Interviewer: The target is bacterial holo-[acyl-carrier-protein] synthase: MIRGMGIDIIEVKRIRKIMEDYGDRFLKRILTENEINYCMKFSKPELHLAGRFAAKEAYSKAIGTGVGKSYSWKDIEILNNEKGKPYIVHIKESEYSVFKFEVSISHTEEYACAAVSCEETA

The starting binder is a nanobody, numbered sequentially along its chain: EVQLVESGGGLVQPGGSLTLSCAASGFPILVYLMAWYRQAPGKKRELVAGISFIGSTNYMDSVKGRFTISRDNAKNSVYLQMNSLRAEDTAVYYCAASAEGGGYYEYWGQGTLVTVSS

Predicted complex (target, then binder):
Amino acid sequence: MIRGMGIDIIEVKRIRKIMEDYGDRFLKRILTENEINYCMKFSKPELHLAGRFAAKEAYSKAIGTGVGKSYSWKDIEILNNEKGKPYIVHIKESEYSVFKFEVSISHTEEYACAAVSCEETA
Amino acid sequence: EVQLVESGGGLVQPGGSLTLSCAASGFPILVYLMAWYRQAPGKKRELVAGISFIGSTNYMDSVKGRFTISRDNAKNSVYLQMNSLRAEDTAVYYCAASAEGGGYYEYWGQGTLVTVSS
Repeated sequence: MIRGMGIDIIEVKRIRKIMEDYGDRFLKRILTENEINYCMKFSKPELHLAGRFAAKEAYSKAIGTGVGKSYSWKDIEILNNEKGKPYIVHIKESEYSVFKFEVSISHTEEYACAAVSCEETA
Repeated sequence: EVQLVESGGGLVQPGGSLTLSCAASGFPILVYLMAWYRQAPGKKRELVAGISFIGSTNYMDSVKGRFTISRDNAKNSVYLQMNSLRAEDTAVYYCAASAEGGGYYEYWGQGTLVTVSS
């Protein structure tokens, strides 16, 4: 059963500006090395970076804590399978690691959005 | 030197409005999660509202729809618009900054008092 859902949207230009001003230092605080390496393979990495940020925010809403409480950005990473579908991996064991999560990411040139669902397995 | 300085607190009647401001110096808020906390006398400090570096916001339940957090990265400032104030909102309000989240805040302001009273 669905226990929670989160959705978030971000302006890509905000990510572009942060990358211009802070570069790698910022990315490394928020994203895992695997996430950065994946996004940097694309010609417009800012679209995919924005999608990851939106997904991490949506995750925080799905678990009901919001950003700024117990959840840290790098507690999870968002990877892609062979078909390009995003999925969530828990880096740090938590009370949420036992739930089933689904994530969907979409973007345009100007916006990225993500949705995350949290399900009880039993 | 790193500082967060709150302002805009004061005495206001129930149903009234106030805008709190938090001016940051010594670090750029652009890459920080910014938050407002409050502490009423004899109570634990509680998170009121947070805003991430990408602009995503969250609020405690009792203030949703009445309070709005915002940030102005160019002015290195964060704001809390408080509408429909109630006696229960009386507290010292603190601005705080976190680089990594997880409920850990590196920088705190000295606070600004908000009193909601007839």

Where does it sit?

Designer: CDR1 lies against the target's helical residues I18, Y22, F26 and R29. CDR2 meets target I10, F53, E57 and W73, while CDR3 hydrogen-bonds to the loop backbone around target Y71. Every structure and effect on binding here comes from computation rather than experiment. Each variant is built on the reference, the best design so far.

Interviewer: Is binding enhanced by I54H+S56W?

Designer: No, it is predicted to diminish. In CDR2, I54 rests against target I10 and E57, and S56 hydrogen-bonds to E57. The variant has no reliable pose, but two rings may crowd this spot.

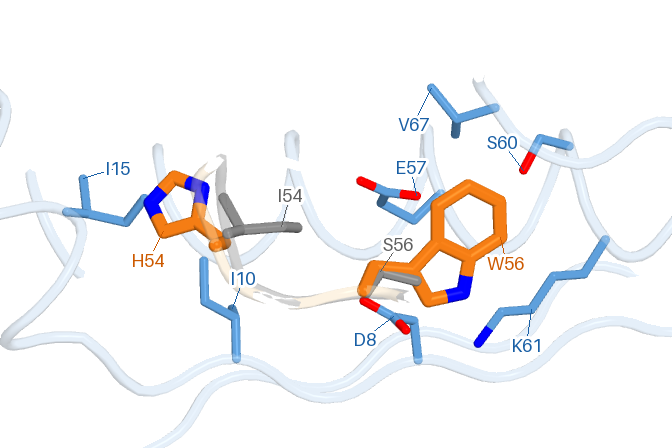
I54H+S56W is laid onto the earlier pose near target I10 and E57, with old side chains gray, new ones orange and target residues blue. The close-ups each come from a single predicted structure, whose polar contacts are dashed; a bond that most other predictions lack is treated as absent in the text.

Interviewer: How would you classify the effect of I54L+G102W?

Designer: Predicted binding increases, making this the reference. L54 keeps target I10 and trades E57 for R14, I15 and F53, largely nonpolar company that suits leucine. In CDR3, W102 retains the backbone bond to target Y71, adding a hydrogen bond to E57 and packing against W73. Other contacts shift too, and neither swap can take sole credit.

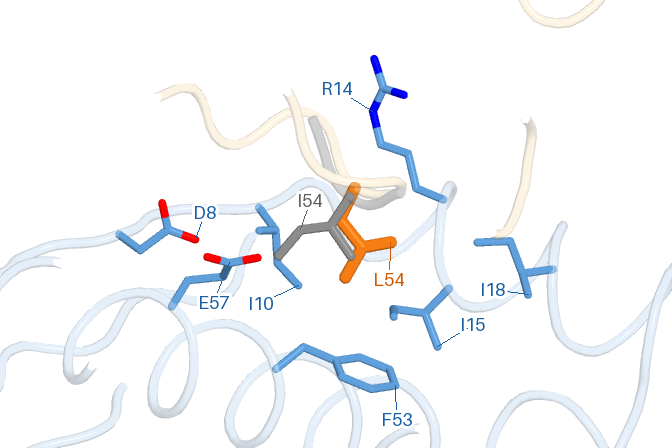
I54L is shown with target I10, R14, I15 and F53.

Interviewer: How do you rate P28E+G103L?

Designer: Very harmful, most likely. P28 in CDR1 leans on target Y22, while G103 in CDR3 grazes target S70. The new contacts are uncertain, though replacing proline and glycine could disturb both loops' shapes.

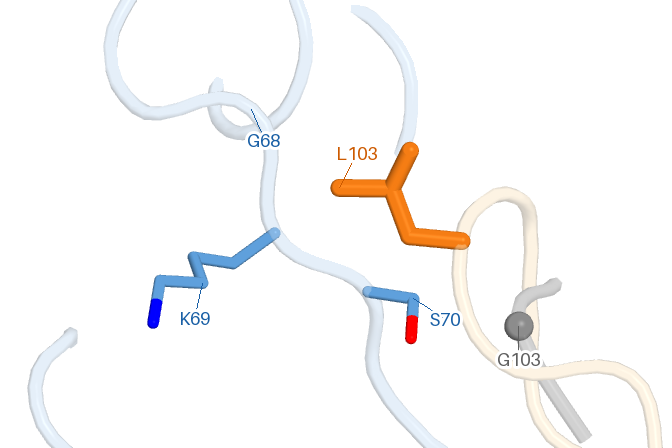
G103L is shown beside target G68, K69 and S70.

Interviewer: Does L33F+G103L strengthen binding?

Designer: No, modelled binding gets far weaker, with no dependable pose. L33 in CDR1 contacts target W73, where phenylalanine may be too bulky. G103L appears in two large losses, making it suspect without isolating it.

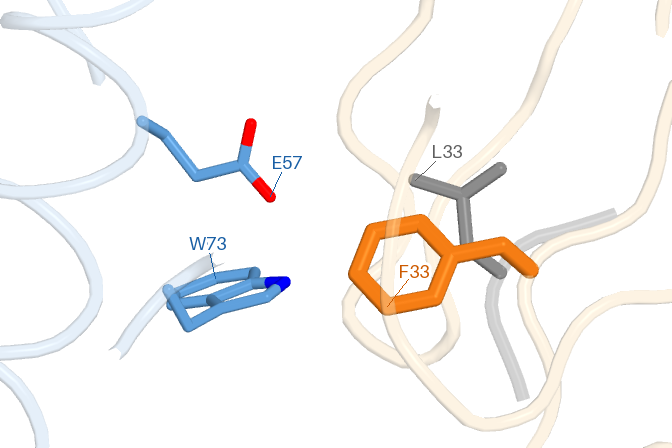
L33F is shown with target E57 and W73.

Interviewer: Is binding enhanced by S52K+A99R?

Designer: No, it is predicted to fall sharply. Binder S52 hydrogen-bonds to target E57, and A99 in CDR3 brushes target R29, I30 and W73. Neither replacement is reliably placed, but both are long, and arginine might repel R29.

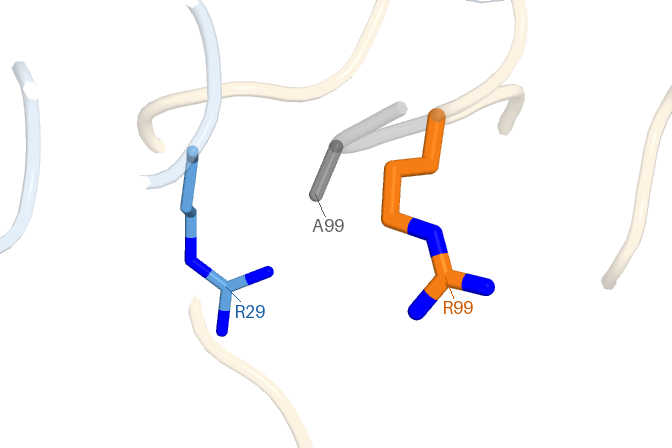
A99R is shown beside target R29.

Interviewer: How would you classify V31I+W102I?

Designer: As a predicted decrease. In CDR1, residue 31 keeps target Y22 but exchanges F26 for R29. I102 touches target T65 and preserves the Y71 backbone bond, but loses the E57 hydrogen bond and W73 packing. Isoleucine lacks tryptophan's ring NH, which may explain part of the loss.

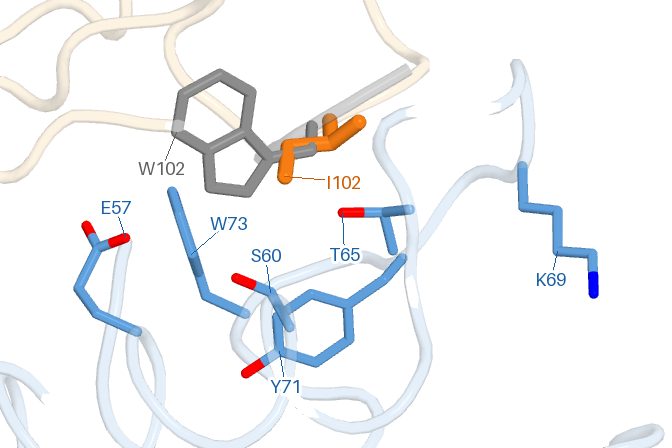
W102I is shown among target E57, T65, Y71 and W73.

Interviewer: How do you rate G101L?

Designer: Most likely very damaging. G101 in CDR3 skims target Y71, S72 and W73. The variant's pose is unresolved, but the loop may need glycine's small size or backbone freedom.

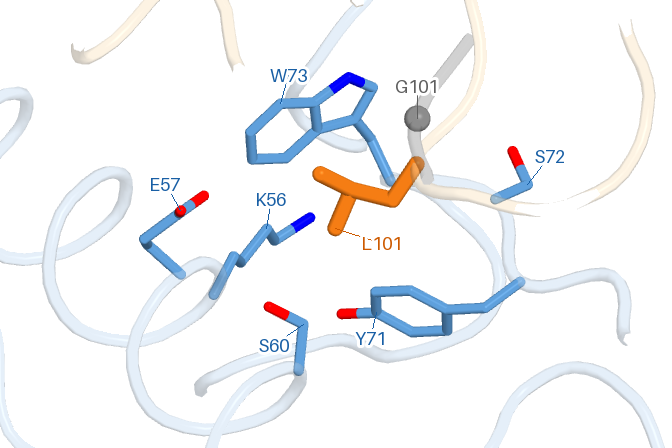
G101L is shown near target Y71, S72 and W73.

Interviewer: Does L30F+G101V strengthen binding?

Designer: No, computed binding is far weaker, without a trustworthy pose. L30 in CDR1 nestles against target I18 and Y22, where a ring may fit poorly. Losing binder G101 is also a plausible cause, given G101L.

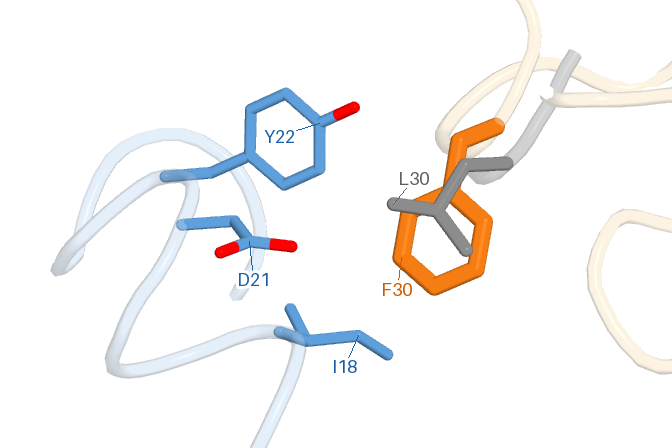
L30F is shown with target I18, D21 and Y22.

Interviewer: Is binding enhanced by V31T?

Designer: No, it is essentially unaltered in the prediction, so valine stays. Similarly sized threonine keeps target Y22 and F26 and adds side-chain and backbone hydrogen bonds to R29. Packing lost by binder F53 and L54 may offset those bonds.

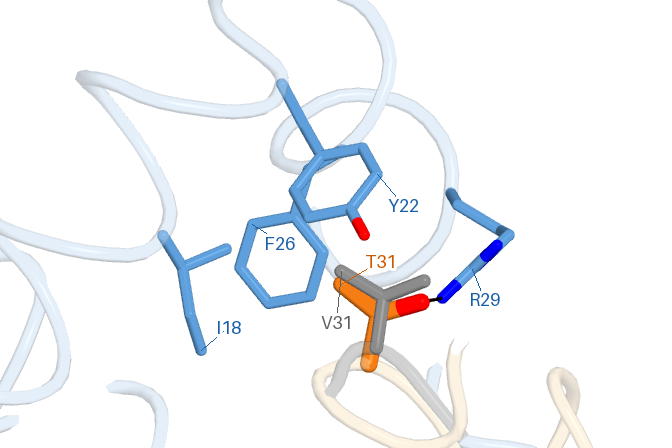
V31T is shown with target Y22, F26 and R29.

Interviewer: How would you classify the binder swap F53P?

Designer: As a predicted increase, and it becomes the reference. This CDR2 phenylalanine touches target I18, F26, I30, F53 and W73, whereas proline keeps only F26 and W73. Binder L54 gains target F26, but binder S52 and S56 each lose a hydrogen bond. The contacts don't explain the gain; perhaps proline steadies the loop.

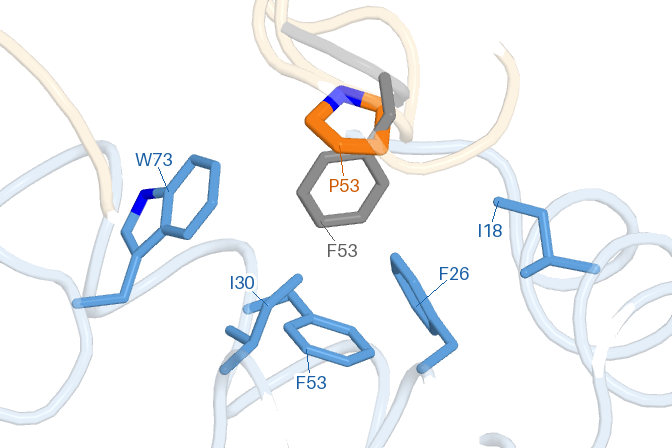
Binder F53P is shown among target F26, F53 and W73.

Interviewer: How does V31I+W102I rate on this reference?

Designer: Harmful, most likely. I31 keeps valine's packing but drops the backbone bond to target R29. I102 gives up packing against target Y71 and, again, the E57 hydrogen bond. Either swap could be responsible.

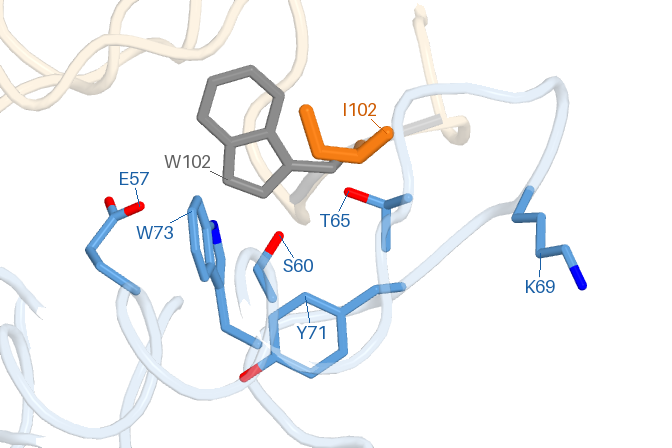
W102I is shown with target E57, T65 and Y71.

Interviewer: Does S52D+S56G strengthen binding?

Designer: No, it is expected to weaken greatly. Binder S52 and S56 both lie by target E57, and S56 now hydrogen-bonds to target D8. No clear pose emerges, but aspartate may be repelled by this acidic patch, and glycine removes a hydroxyl.

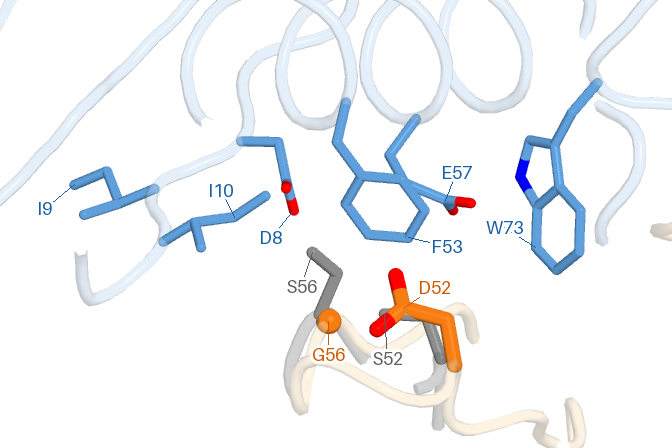
S52D+S56G is shown near target D8 and E57.

Interviewer: Is binding enhanced by V31M?

Designer: No, predicted binding hardly moves. Methionine covers target Y22, F26 and R29 as valine does, though without the R29 backbone bond. Preserved packing may be enough here.

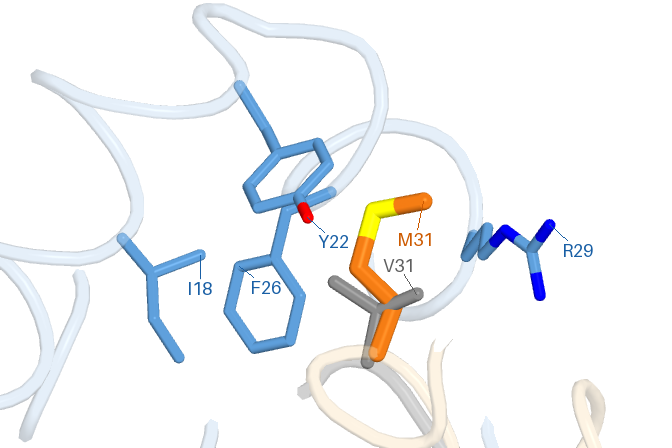
V31M is shown against target Y22, F26 and R29.

Interviewer: How would you classify A99S+Y104L, both in CDR3?

Designer: About unchanged, by prediction. Serine, like alanine, only grazes target R29 and W73. L104 loses tyrosine's hydrogen bond to target S70 but rests on S70 and S72. Binder E100 gains a backbone bond to S72 while W102 leaves target T65, so the changes may cancel.

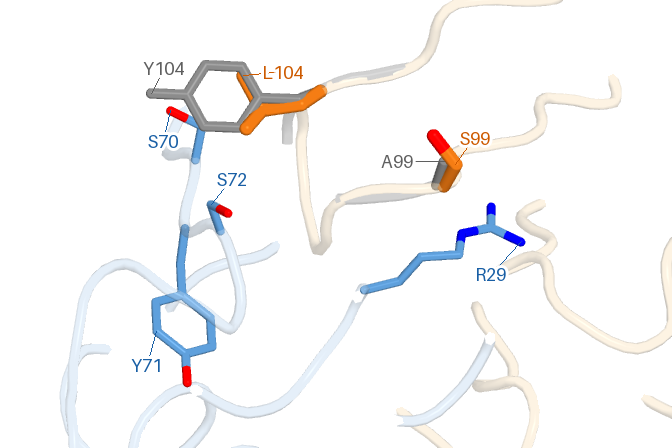
A99S+Y104L is shown with target R29, S70 and S72.

Interviewer: How do you rate Y104M?

Designer: Neutral, most likely, so the reference stands. Methionine only brushes target S70 and S72, suggesting that tyrosine's packing and hydrogen bond at S70 contribute little.

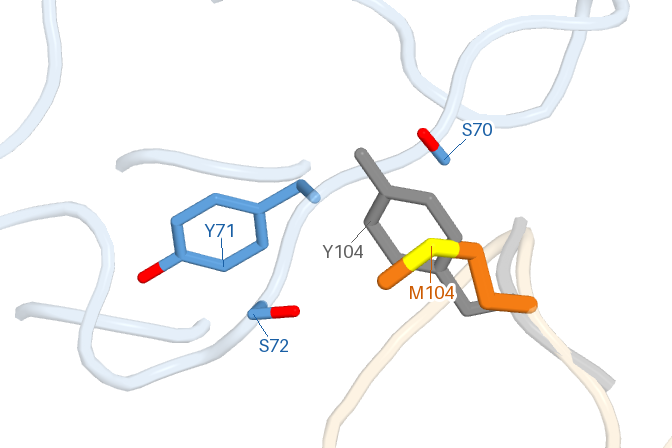
Y104M is shown beside target S70, Y71 and S72.

Interviewer: Does S56F+N58K strengthen binding?

Designer: No, modelled binding drops steeply, and the pose is uncertain. Phenylalanine replaces a small polar group beside target D8 and E57, recalling S56W. However, lysine could also interfere where CDR2's N58 lightly meets target T65.

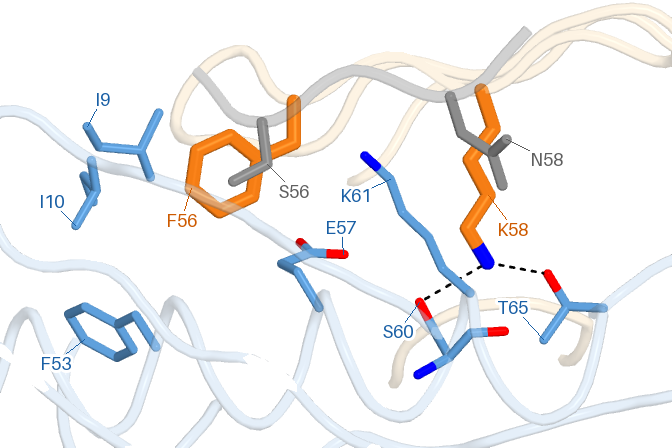
S56F+N58K is shown near target E57, K61 and T65.

Interviewer: Is binding enhanced by V31L+Y104P?

Designer: Yes, it is predicted to be enhanced, and this becomes the reference. L31 keeps valine's contacts with target Y22, F26 and R29. P104 gives up target S70 and just reaches S72, while binder G103 gains a backbone bond to S72 and L30 loses target I18. Proline may shape CDR3 favorably, though neither swap is isolated.

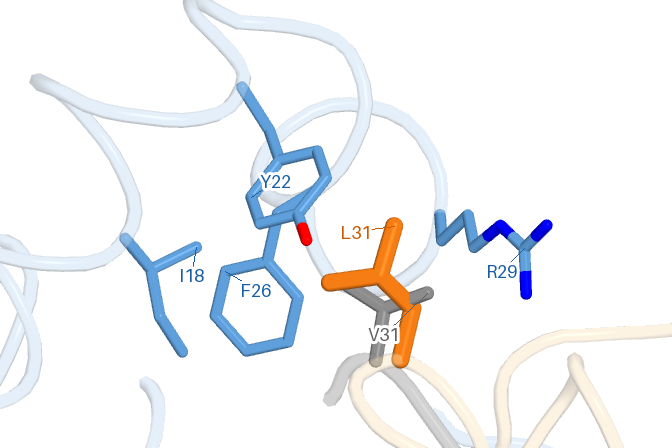
V31L is shown with target I18, Y22, F26 and R29.

Interviewer: How would you classify L31M?

Designer: Computed binding is about unchanged, so leucine stays. Methionine preserves the packing against target Y22, F26 and R29 and the R29 backbone bond, consistent with a tolerant position.

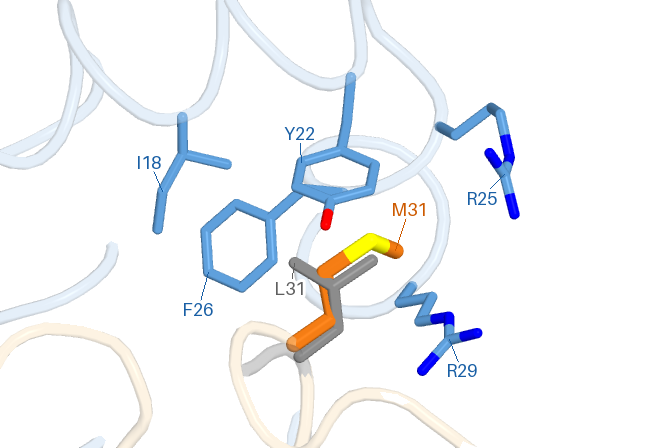
L31M is shown among target Y22, R25, F26 and R29.

Interviewer: How do you rate L30F+W102K?

Designer: Severely harmful, most likely. Binder L30 touches target Y22, while W102 hydrogen-bonds to target E57 and lies against S60, T65 and Y71. The variant cannot be placed reliably. Flexible lysine probably substitutes poorly for that broad ring, but L30F may share the blame.

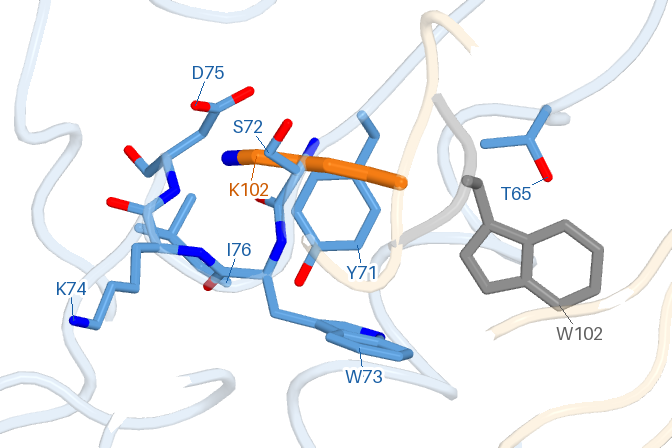
W102K is laid onto the earlier pose near target T65, Y71 and W73.

Interviewer: Which design is best overall?

Designer: The one carrying V31L+F53P+I54L+G102W+Y104P. Its predicted binding is far better than the start's, and its interface is modelled with moderate confidence.

Its sequence is: EVQLVESGGGLVQPGGSLTLSCAASGFPILLYLMAWYRQAPGKKRELVAGISPLGSTNYMDSVKGRFTISRDNAKNSVYLQMNSLRAEDTAVYYCAASAEGWGPYEYWGQGTLVTVSS

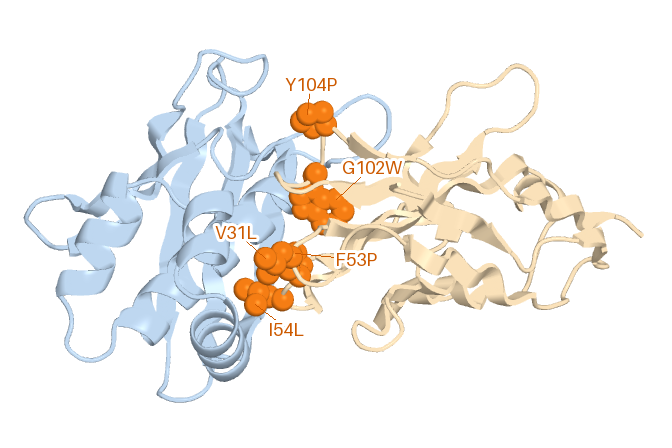
The final complex shows the target in pale blue and the binder in pale orange, with side chains that differ from the start as orange spheres.

Interviewer: What does this target want from a binder?

Designer: The predictions favor nonpolar side chains against its helices: binder L30 and L31 at target Y22, P53 at target F26 and the nearby loop's W73, and L54 among target I10, I15, F26 and F53. They also favor tryptophan at 102, combining broad packing with a hydrogen bond to target E57, while CDR3's backbone bonds to target Y71 through W73. Binder position 31 also accepts threonine or methionine, and 104 needs no aromatic ring, with proline in the best design.

They favor keeping serines at binder positions 52 and 56, by the acidic patch, and glycines at 101 and 103. They disfavor bulk or charge at those small residues, phenylalanine at 30 or 33, and isoleucine or lysine at 102. Most of these lessons rest on paired swaps; among the gains and losses, only F53P and G101L stand alone.